# Side-chain replacements in a nanobody directed at an actinomycete ACP phosphodiesterase

The site on this ACP phosphodiesterase from Actinomycetes posed a problem of mixed chemistry. Two helices and the strands between them presented nonpolar side chains interspersed with glutamates, a lysine and exposed backbone. A nanobody (VHH) had to cover the nonpolar surface while accommodating the polar groups beside it.

Target sequence: MTYKVAYIIGSLSSTSVNRKLVGAMIADAPQDLEFVEANFSQFPLYSPDLEADYPQVATEFKTILEEADAVLIASPEYDRSIPGGLKNAIDWMGRPWGSNPIGGKPLYVVGASVGSVGAALGQAAVRQTLSFFNPLNMTQPEMFLQANADSFGEDGRFVDAGTQAFVKSAVEAFAEFIRRHA

Starting nanobody sequence: QVQLQESGGGLVQAGDSLRLSCAASGRTFSINAMGWFRQAPGKEREFVAASSVFTLYADSVKGRFTISRNNAKNTVYLQMNSLKPEDTAVYYCVATLRFNPDSFRRGRSRAYWGQGTQVTVSS

Co-folded model of the target and the binder:
């Protein structure tokens, strides 16, 4: 049996270390996890005025989450908090009223930054924001990684073998969490 | 559903370059990975390259072939440099909605396939 994991990358930068972090997680993921990106790069800023002509890109994003068995979010930390683009995507995710594509689903929030605290406050803000949707938050292991572009090899993995071993063990823990709660 | 259209195949000499293109249409927003397989006459279909959150290459093409993707056009490209007669094959574009690198490389992913484009490399 395979499990669908929707992943959201909280940064829109073309050089996003969090996109690379998800790549490293996927590179060593168990074969029963299959990954699909839920992308928010084309979302307009949320306004209730736009709900009458609901953006197709927001519908597509929610469809990916709805069809998924689990959600993985890799978030940077902008200004000690959740990135604005990611918060905007979450605004759309909860609309129209009653919308909840992640309720009851396994959720794992991870992150990396060039700073030594590994986007910990950004991740905390993401978890707090998403608590409104009542997901099954996998709280351990915590993944607060310091990384830059040079941290990753051509195969997508962390160059440092110890770091990649930790990442592999974390994605294995997430797979076990998904299997237990699916 | 997704339809794939390959182009750019042809006849070239050893050492030449060739660029393949594959355009996707249909329900393209759900495509997570695109890539290429090839099949030489009398041989099994084999993995060439994939583009998803990272890129993968078969050992036989690494350093010579480059995969790239234009998401705005839902198109994947395969730049093939330093072509050898061994590269002669029908090249198939592949797209999958969900990505696992081991499953994709082994051709076990549920995937959409193009009709193929012939690449012939003469000595």
């Amino acid at each position: 049996m395979t499990y669908k994991v929707a992943y959201i990358i909280g940064s829109l930068s073309s050089t996003s270390v969090n996109r690379k972090l998800v790549g490293a997680m996927i590179a060593d993921a168990p074969q029963d996890l299959e990954f699909v990106e839920a992308n928010f790069s084309q979302f307009p800023l949320y306004s209730p005025d736009l709900e009458a002509d609901y953006p197709q890109v927001a519908t597509e994003f929610k469809t990916i989450l709805e069809e998924a068995d689990a959600v993985l979010i890799a978030s940077p930390e902008y200004d000690r908090s959740i990135p604005g683009g990611l918060k905007n995507a979450i605004d759309w995710m909860g609309r129209p009223w009653g919308s909840n594509p992640i309720g009851g689903k396994p959720l794992y929030v991870v992150g990396a930054s060039v700073g030594s605290v590994g986007a910990a406050l950004g991740q905390a803000a993401v978890r707090q924001t998403l608590s409104f949707f009542n997901p099954l938050n996998m709280t351990q292991p915590e993944m607060f990684l310091q990384a830059n572009a040079d941290s990753f090899g051509e195969d997508g993995r962390f160059v440092d073998a110890g770091t990649q071993a930790f990442v592999k063990s974390a994605v294995e823990a997430f797979a076990e969490f998904i299997r237990r709660h699916a | 559903q997704v339809q794939l259209q390959e182009s750019g195949g042809g006849l070239v000499q050893a050492g030449d370059s060739l660029r393949l293109s594959c355009a996707a249409s249909g329900r393209t927003f759900s495509i997570n990975a695109m890539g290429w397989f090839r099949q030489a006459p009398g041989k099994e279909r084999e993995f060439v390259a994939a583009s998803s959150v990272f890129t993968l290459y078969a050992d036989s093409v690494k350093g010579r072939f480059t995969i790239s993707r234009n998401n705005a056009k839902n198109t994947v490209y395969l730049q093939m440099n330093s072509l050898k007669p061994e590269d002669t094959a029908v090249y198939y574009c592949v797209a999958t909605l969900r990505f696992n690198p081991d499953s994709f490389r082994r051709g076990r992913s549920r995937a959409y396939w193009g009709q193929g484009t012939q690449v012939t490399v003469s000595s």

All structures and binding effects were model predictions, and experiments might show otherwise. Residues were numbered sequentially along each chain, not by an antibody scheme. Each variant was built on, and compared with, the best design up to that point, called the reference.

## Phenylalanine 54 to threonine

When phenylalanine 54 was changed to threonine, predicted binding was far poorer than that of the starting design. In CDR2, the ring had rested on the target's helical residues Gly23, Ile26 and Ala27, and on Gly156. The variant could not be placed reliably on the target. Glycine and alanine leave a shallow surface, which the short threonine probably could not cover.

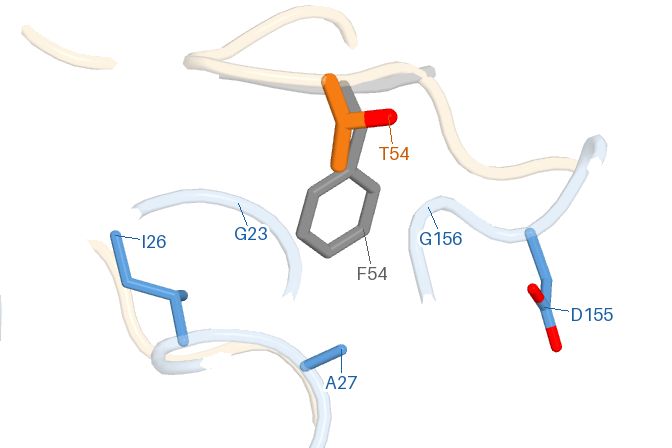
Phenylalanine 54 (gray) to threonine (orange), with target residues Gly23, Ile26, Ala27, Asp155 and Gly156 in blue. Throughout, dashed lines are the polar contacts of just the one model drawn; the description keeps to bonds found in a majority of the models.

## Phenylalanine 54 to glutamine

With phenylalanine 54 changed to glutamine, the nanobody was again predicted to be a far inferior binder. No dependable binding geometry emerged. Glutamine reaches further than threonine, but its flexible chain ends in a polar amide. Together, these variants suggested that the patch around the target's Ile26 needed a broad nonpolar face.

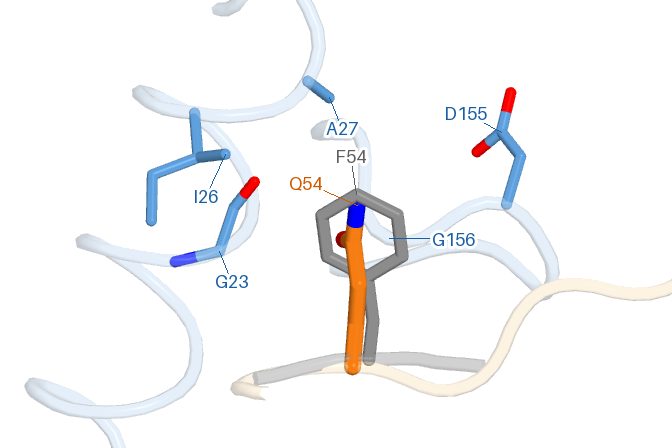
Phenylalanine 54 to glutamine, with target Gly23, Ile26, Ala27, Asp155 and Gly156.

## Leucine 97 to asparagine

For the leucine 97 to asparagine variant, the computed result was a gain over the reference. This CDR3 leucine had only grazed the target's strand residues Phe35 and Val36, and asparagine did likewise while also brushing Lys4. Elsewhere, binder Asn32 gained a hydrogen bond to the backbone of target Glu37, and binder Arg98 gained one to target Thr2. The benefit may therefore have been indirect. Asn97 was carried forward in the new reference.

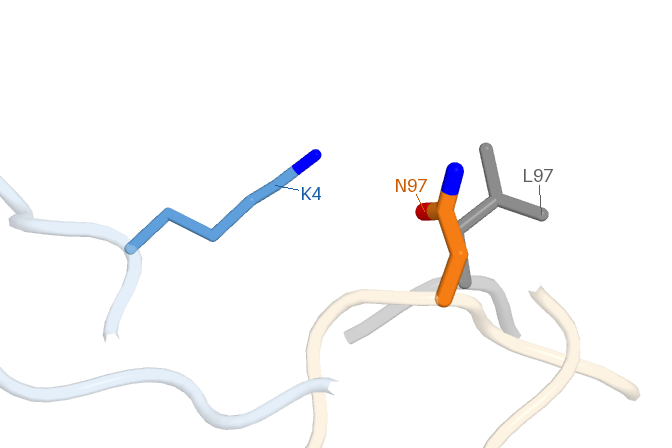
Leucine 97 to asparagine, with target Lys4.

## Phenylalanine 99 to tryptophan

When phenylalanine 99 was changed to tryptophan, binding was predicted to be poorer. Both CDR3 residues lay against the target's Ile26 and formed a backbone-to-backbone hydrogen bond with its Phe35. The contacts thus did not explain the loss, although the larger indole may have fitted less comfortably between helix and strand.

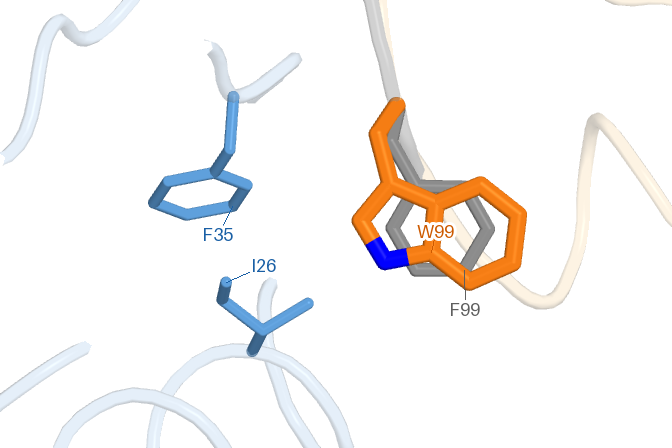
Phenylalanine 99 to tryptophan, with target Ile26 and Phe35.

## Serine 103 to alanine

With serine 103 changed to alanine, the model indicated an inferior binder. This CDR3 serine had lightly touched Gln31 in a target loop, whereas alanine made no persistent contact. So marginal a contact was an incomplete explanation, and the hydroxyl may also have helped to hold CDR3 in shape.

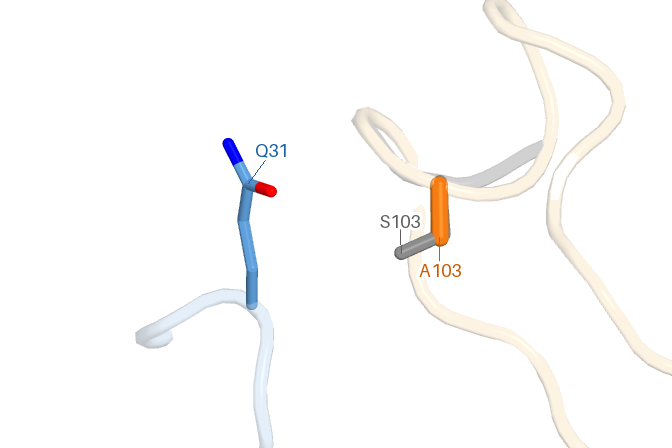
Serine 103 to alanine, with target Gln31.

## Aspartate 102 to glycine

Predicted binding of the aspartate 102 to glycine variant showed a large loss relative to the reference. The CDR3 aspartate had leaned against the target's Gln31, and glycine kept no steady hold on the target. Removing the side chain may also have loosened the loop, since glycine permits many more backbone conformations.

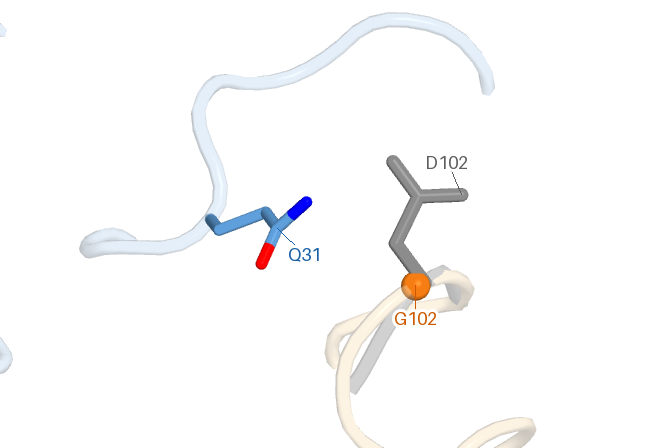
Aspartate 102 to glycine, with target Gln31.

## Phenylalanine 29 to lysine

When phenylalanine 29 was changed to lysine, the expected binding was much poorer. This CDR1 ring had lain against Glu60 and Ile64 on the target's other helix, and the variant had no well-defined placement. Although a positive charge might seem suited to nearby glutamates, lysine presumably could not replace the ring's nonpolar packing.

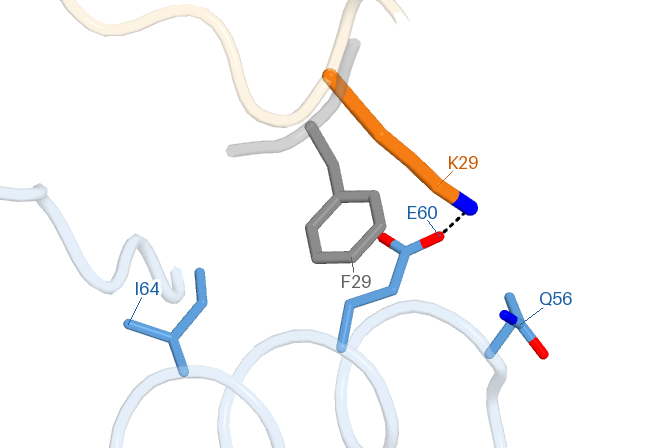
Phenylalanine 29 to lysine, with target Gln56, Glu60 and Ile64.

## Asparagine 97 to serine

With asparagine 97 changed to serine, the nanobody was predicted to be a much inferior binder. Serine still skimmed the target's Phe35 and Val36 but no longer reached Lys4, and binder Asn32 lost its hydrogen bond to the backbone of target Glu37. Polarity alone was apparently insufficient at position 97, and serine may have been too small to support the neighboring loops.

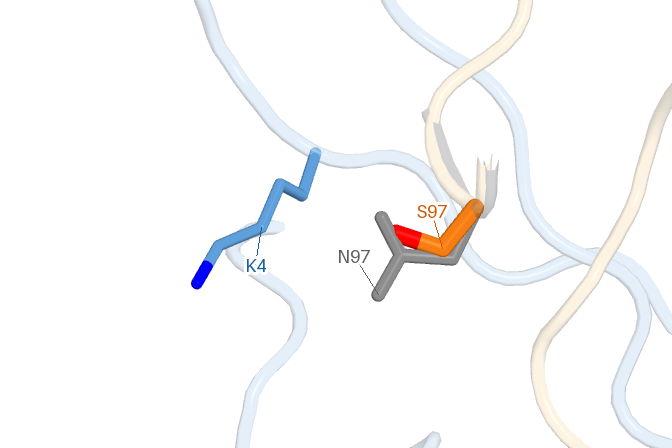
Asparagine 97 to serine, with target Lys4.

## Aspartate 102 to tyrosine

For the aspartate 102 to tyrosine variant, the modelled result was a loss relative to the reference. Tyrosine preserved the contact with the target's Gln31, which may be why it cost less than glycine. The remaining deficit was not evident from the contacts, but suggested that aspartate's compact shape or charge mattered.

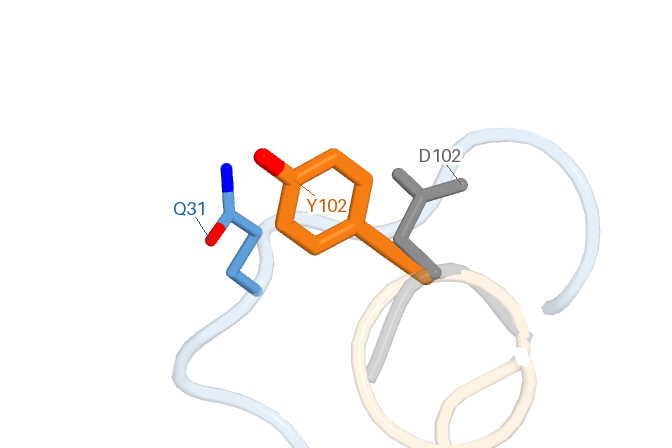
Aspartate 102 to tyrosine, with target Gln31.

## Valine 53 to glycine

When valine 53 was changed to glycine, predicted binding was far poorer. In the reference, this CDR2 valine sat against Arg19 and Gly23 of the target helix. Without it, the complex could not be modelled with confidence. Glycine opposite glycine probably left a gap, and added flexibility may have unsettled the binder's adjacent Phe54.

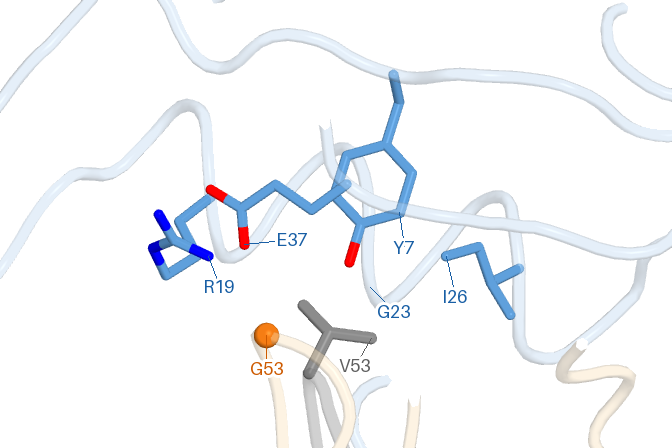
Valine 53 to glycine, with target Tyr7, Arg19, Gly23, Ile26 and Glu37.

## Phenylalanine 29 to tyrosine

With phenylalanine 29 changed to tyrosine, the computed outcome was a far inferior binder. The ring stayed against the target's Glu60 but left Ile64, and the salt bridge between binder Arg27 and target Glu67 disappeared. The added hydroxyl may have displaced CDR1. As with lysine, a polar tip appeared ill suited to this position.

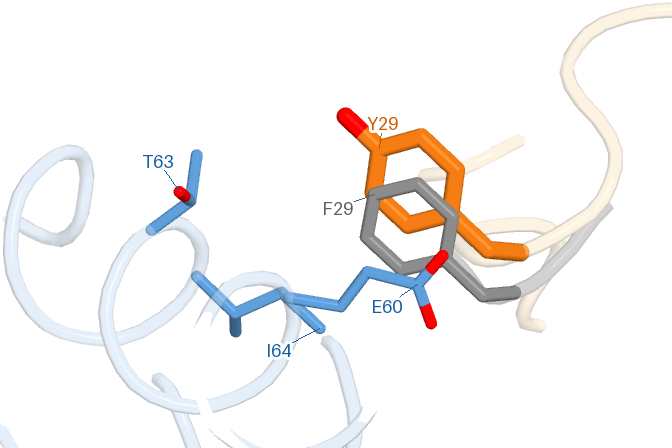
Phenylalanine 29 to tyrosine, with target Glu60, Thr63 and Ile64.

## Asparagine 97 to tyrosine

Predicted binding of the asparagine 97 to tyrosine variant was roughly at parity with the reference, which kept Asn97. Tyrosine made glancing contact with the target's Phe35 and Val36 but not Lys4. The hydrogen bonds from binder Asn32 to the target's Glu37 backbone and from binder Arg98 to target Thr2 were both lost. Since this carried no evident cost, those bonds could not alone explain the earlier results with asparagine and serine, and the contacts left the preferences at position 97 unresolved.

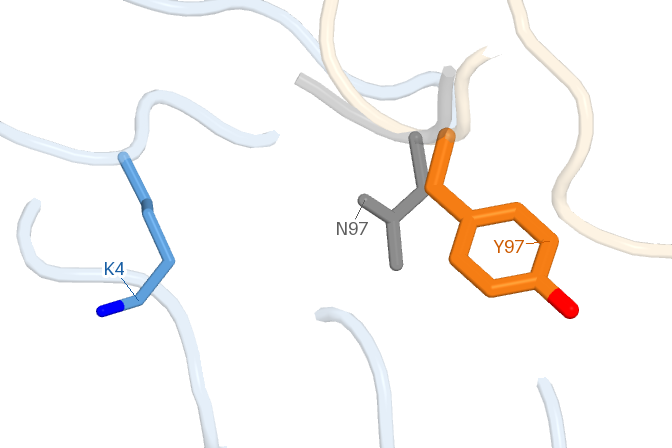
Asparagine 97 to tyrosine, with target Lys4.

## Serine 30 to tryptophan

When serine 30 was changed to tryptophan, binding was expected to be much poorer. The CDR1 serine had just reached the target's Val36 and Ile64, whereas tryptophan pressed against Thr63 and Ile64. Binder Asp102 gained a hydrogen bond to target Gln31, but binder Arg27 lost its salt bridge to target Glu67, and binder Arg98 its bond to target Thr2. The bulky ring seemed to gain packing by shifting the surrounding interface.

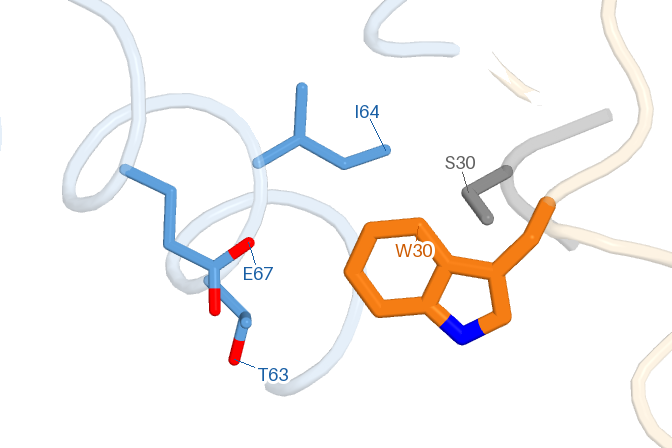
Serine 30 to tryptophan, with target Thr63, Ile64 and Glu67.

## Asparagine 32 to aspartate

With asparagine 32 changed to aspartate, the nanobody was predicted to be a superior binder. This CDR1 position kept its packing against the target's Tyr7 and Val36 and its hydrogen bonds to Tyr7 and the Glu37 backbone. A carboxylate has nearly the shape of the amide but is a stronger acceptor, which may have reinforced these bonds. A close approach of like charges, binder Arg98 and target Lys4, also disappeared. Asp32 joined Asn97 in the reference.

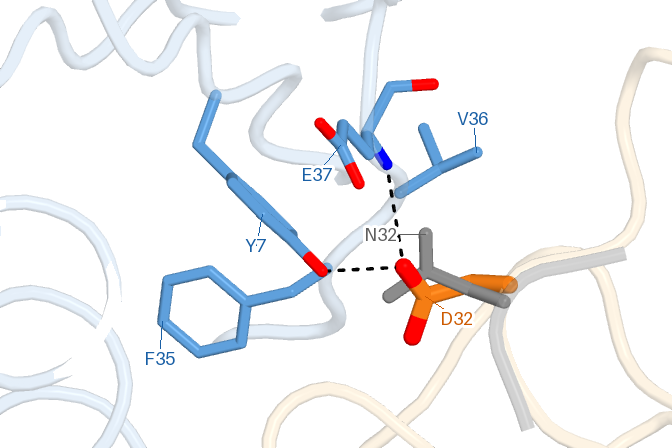
Asparagine 32 to aspartate, with target Tyr7, Phe35, Val36 and Glu37.

## Arginine 98 to tyrosine

For the arginine 98 to tyrosine variant, the computed result was a gain over the reference. The CDR3 arginine had lain against the target's Lys4 and Glu34, with a salt bridge to Glu34 and a hydrogen bond to Thr2. Tyrosine gave up these polar interactions but spread across Lys4, Glu34, Phe35 and Val36, while binder Asn100 gained contact with target Glu34. A neutral ring covering the strands plausibly outweighed an exposed ion pair beside a lysine. Tyr98 was carried forward.

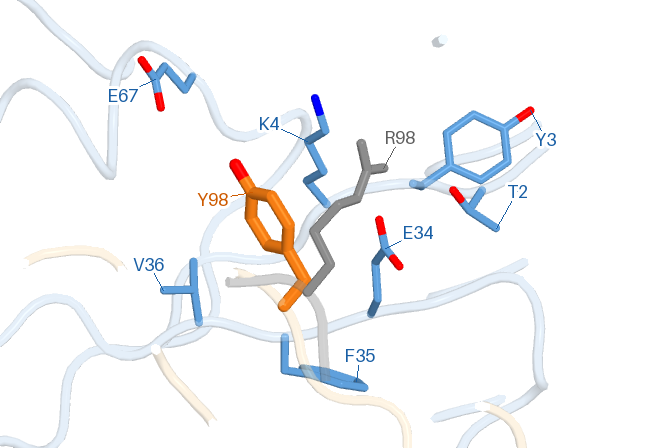
Arginine 98 to tyrosine, with target Lys4, Glu34, Phe35 and Val36 among the residues drawn.

## Serine 52 to glutamate

When serine 52 was changed to glutamate, predicted binding was far poorer. The CDR2 serine had made slight contact with the target's Tyr7, and glutamate formed a hydrogen bond to it. Binder Phe54, Asn100 and Pro101 gained contact with target Gly156, Gln31 and Ala27, respectively. However, binder Phe29, Tyr98 and Asn100 parted from target Thr63, Phe35 and Glu34, respectively. The longer side chain may have shifted the nanobody while placing another negative charge near the target's Glu37.

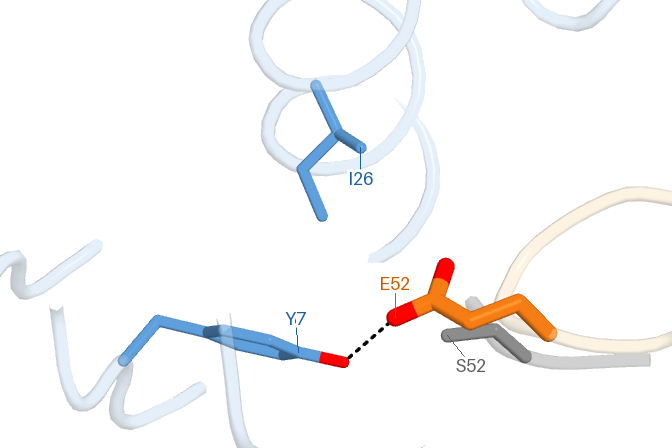
Serine 52 to glutamate, with target Tyr7 and Ile26.

## The resulting design

The best design combined leucine 97 to asparagine, asparagine 32 to aspartate and arginine 98 to tyrosine. It was predicted to bind far better than the starting nanobody, with a confidently modelled interface.

Final nanobody sequence: QVQLQESGGGLVQAGDSLRLSCAASGRTFSIDAMGWFRQAPGKEREFVAASSVFTLYADSVKGRFTISRNNAKNTVYLQMNSLKPEDTAVYYCVATNYFNPDSFRRGRSRAYWGQGTQVTVSS

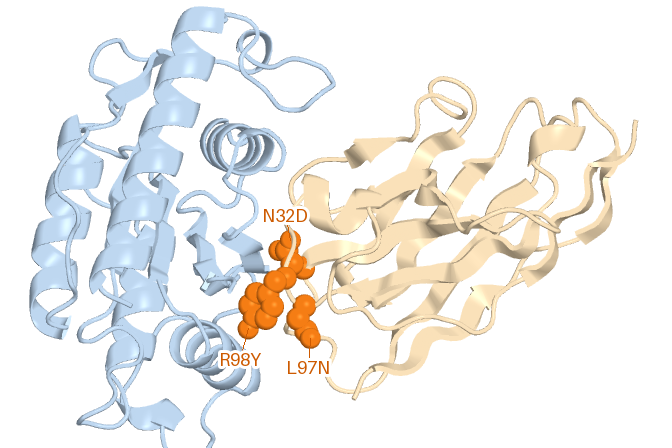
The final complex, with the target in pale blue, the nanobody in pale orange and the side chains that differ from the start as orange spheres.

## What the predictions favored at this site

The predictions favored nonpolar side chains against both target helices. Binder Val53 and Phe54 covered the patch formed by target Gly23, Ile26 and Ala27, with binder Phe99 and Pro101 also meeting Ile26. Binder Phe29 covered target Glu60, Thr63 and Ile64, beside the salt bridge from binder Arg27 to target Glu67.

Along the strands, they favored a compact hydrogen-bond acceptor, binder Asp32, facing target Tyr7 and the Glu37 backbone, and a neutral aromatic, binder Tyr98, across target Lys4 and Glu34 to Val36. Binder Phe99 and Asn100 bonded to exposed target backbone, although Asn100 was never varied. Near the target's Gln31, the small polar Asp102 and Ser103 of the binder were preferred. Position 97 accepted asparagine or tyrosine, for unclear reasons.

The replacements to avoid, according to the predictions, were smaller or more polar residues at binder positions 53 and 54, polar tips at 29, serine at 97, glycine or tyrosine at 102, alanine at 103, tryptophan at 30 or 99, and glutamate at 52. A new contact was no assurance of better predicted binding when it disturbed those already in place.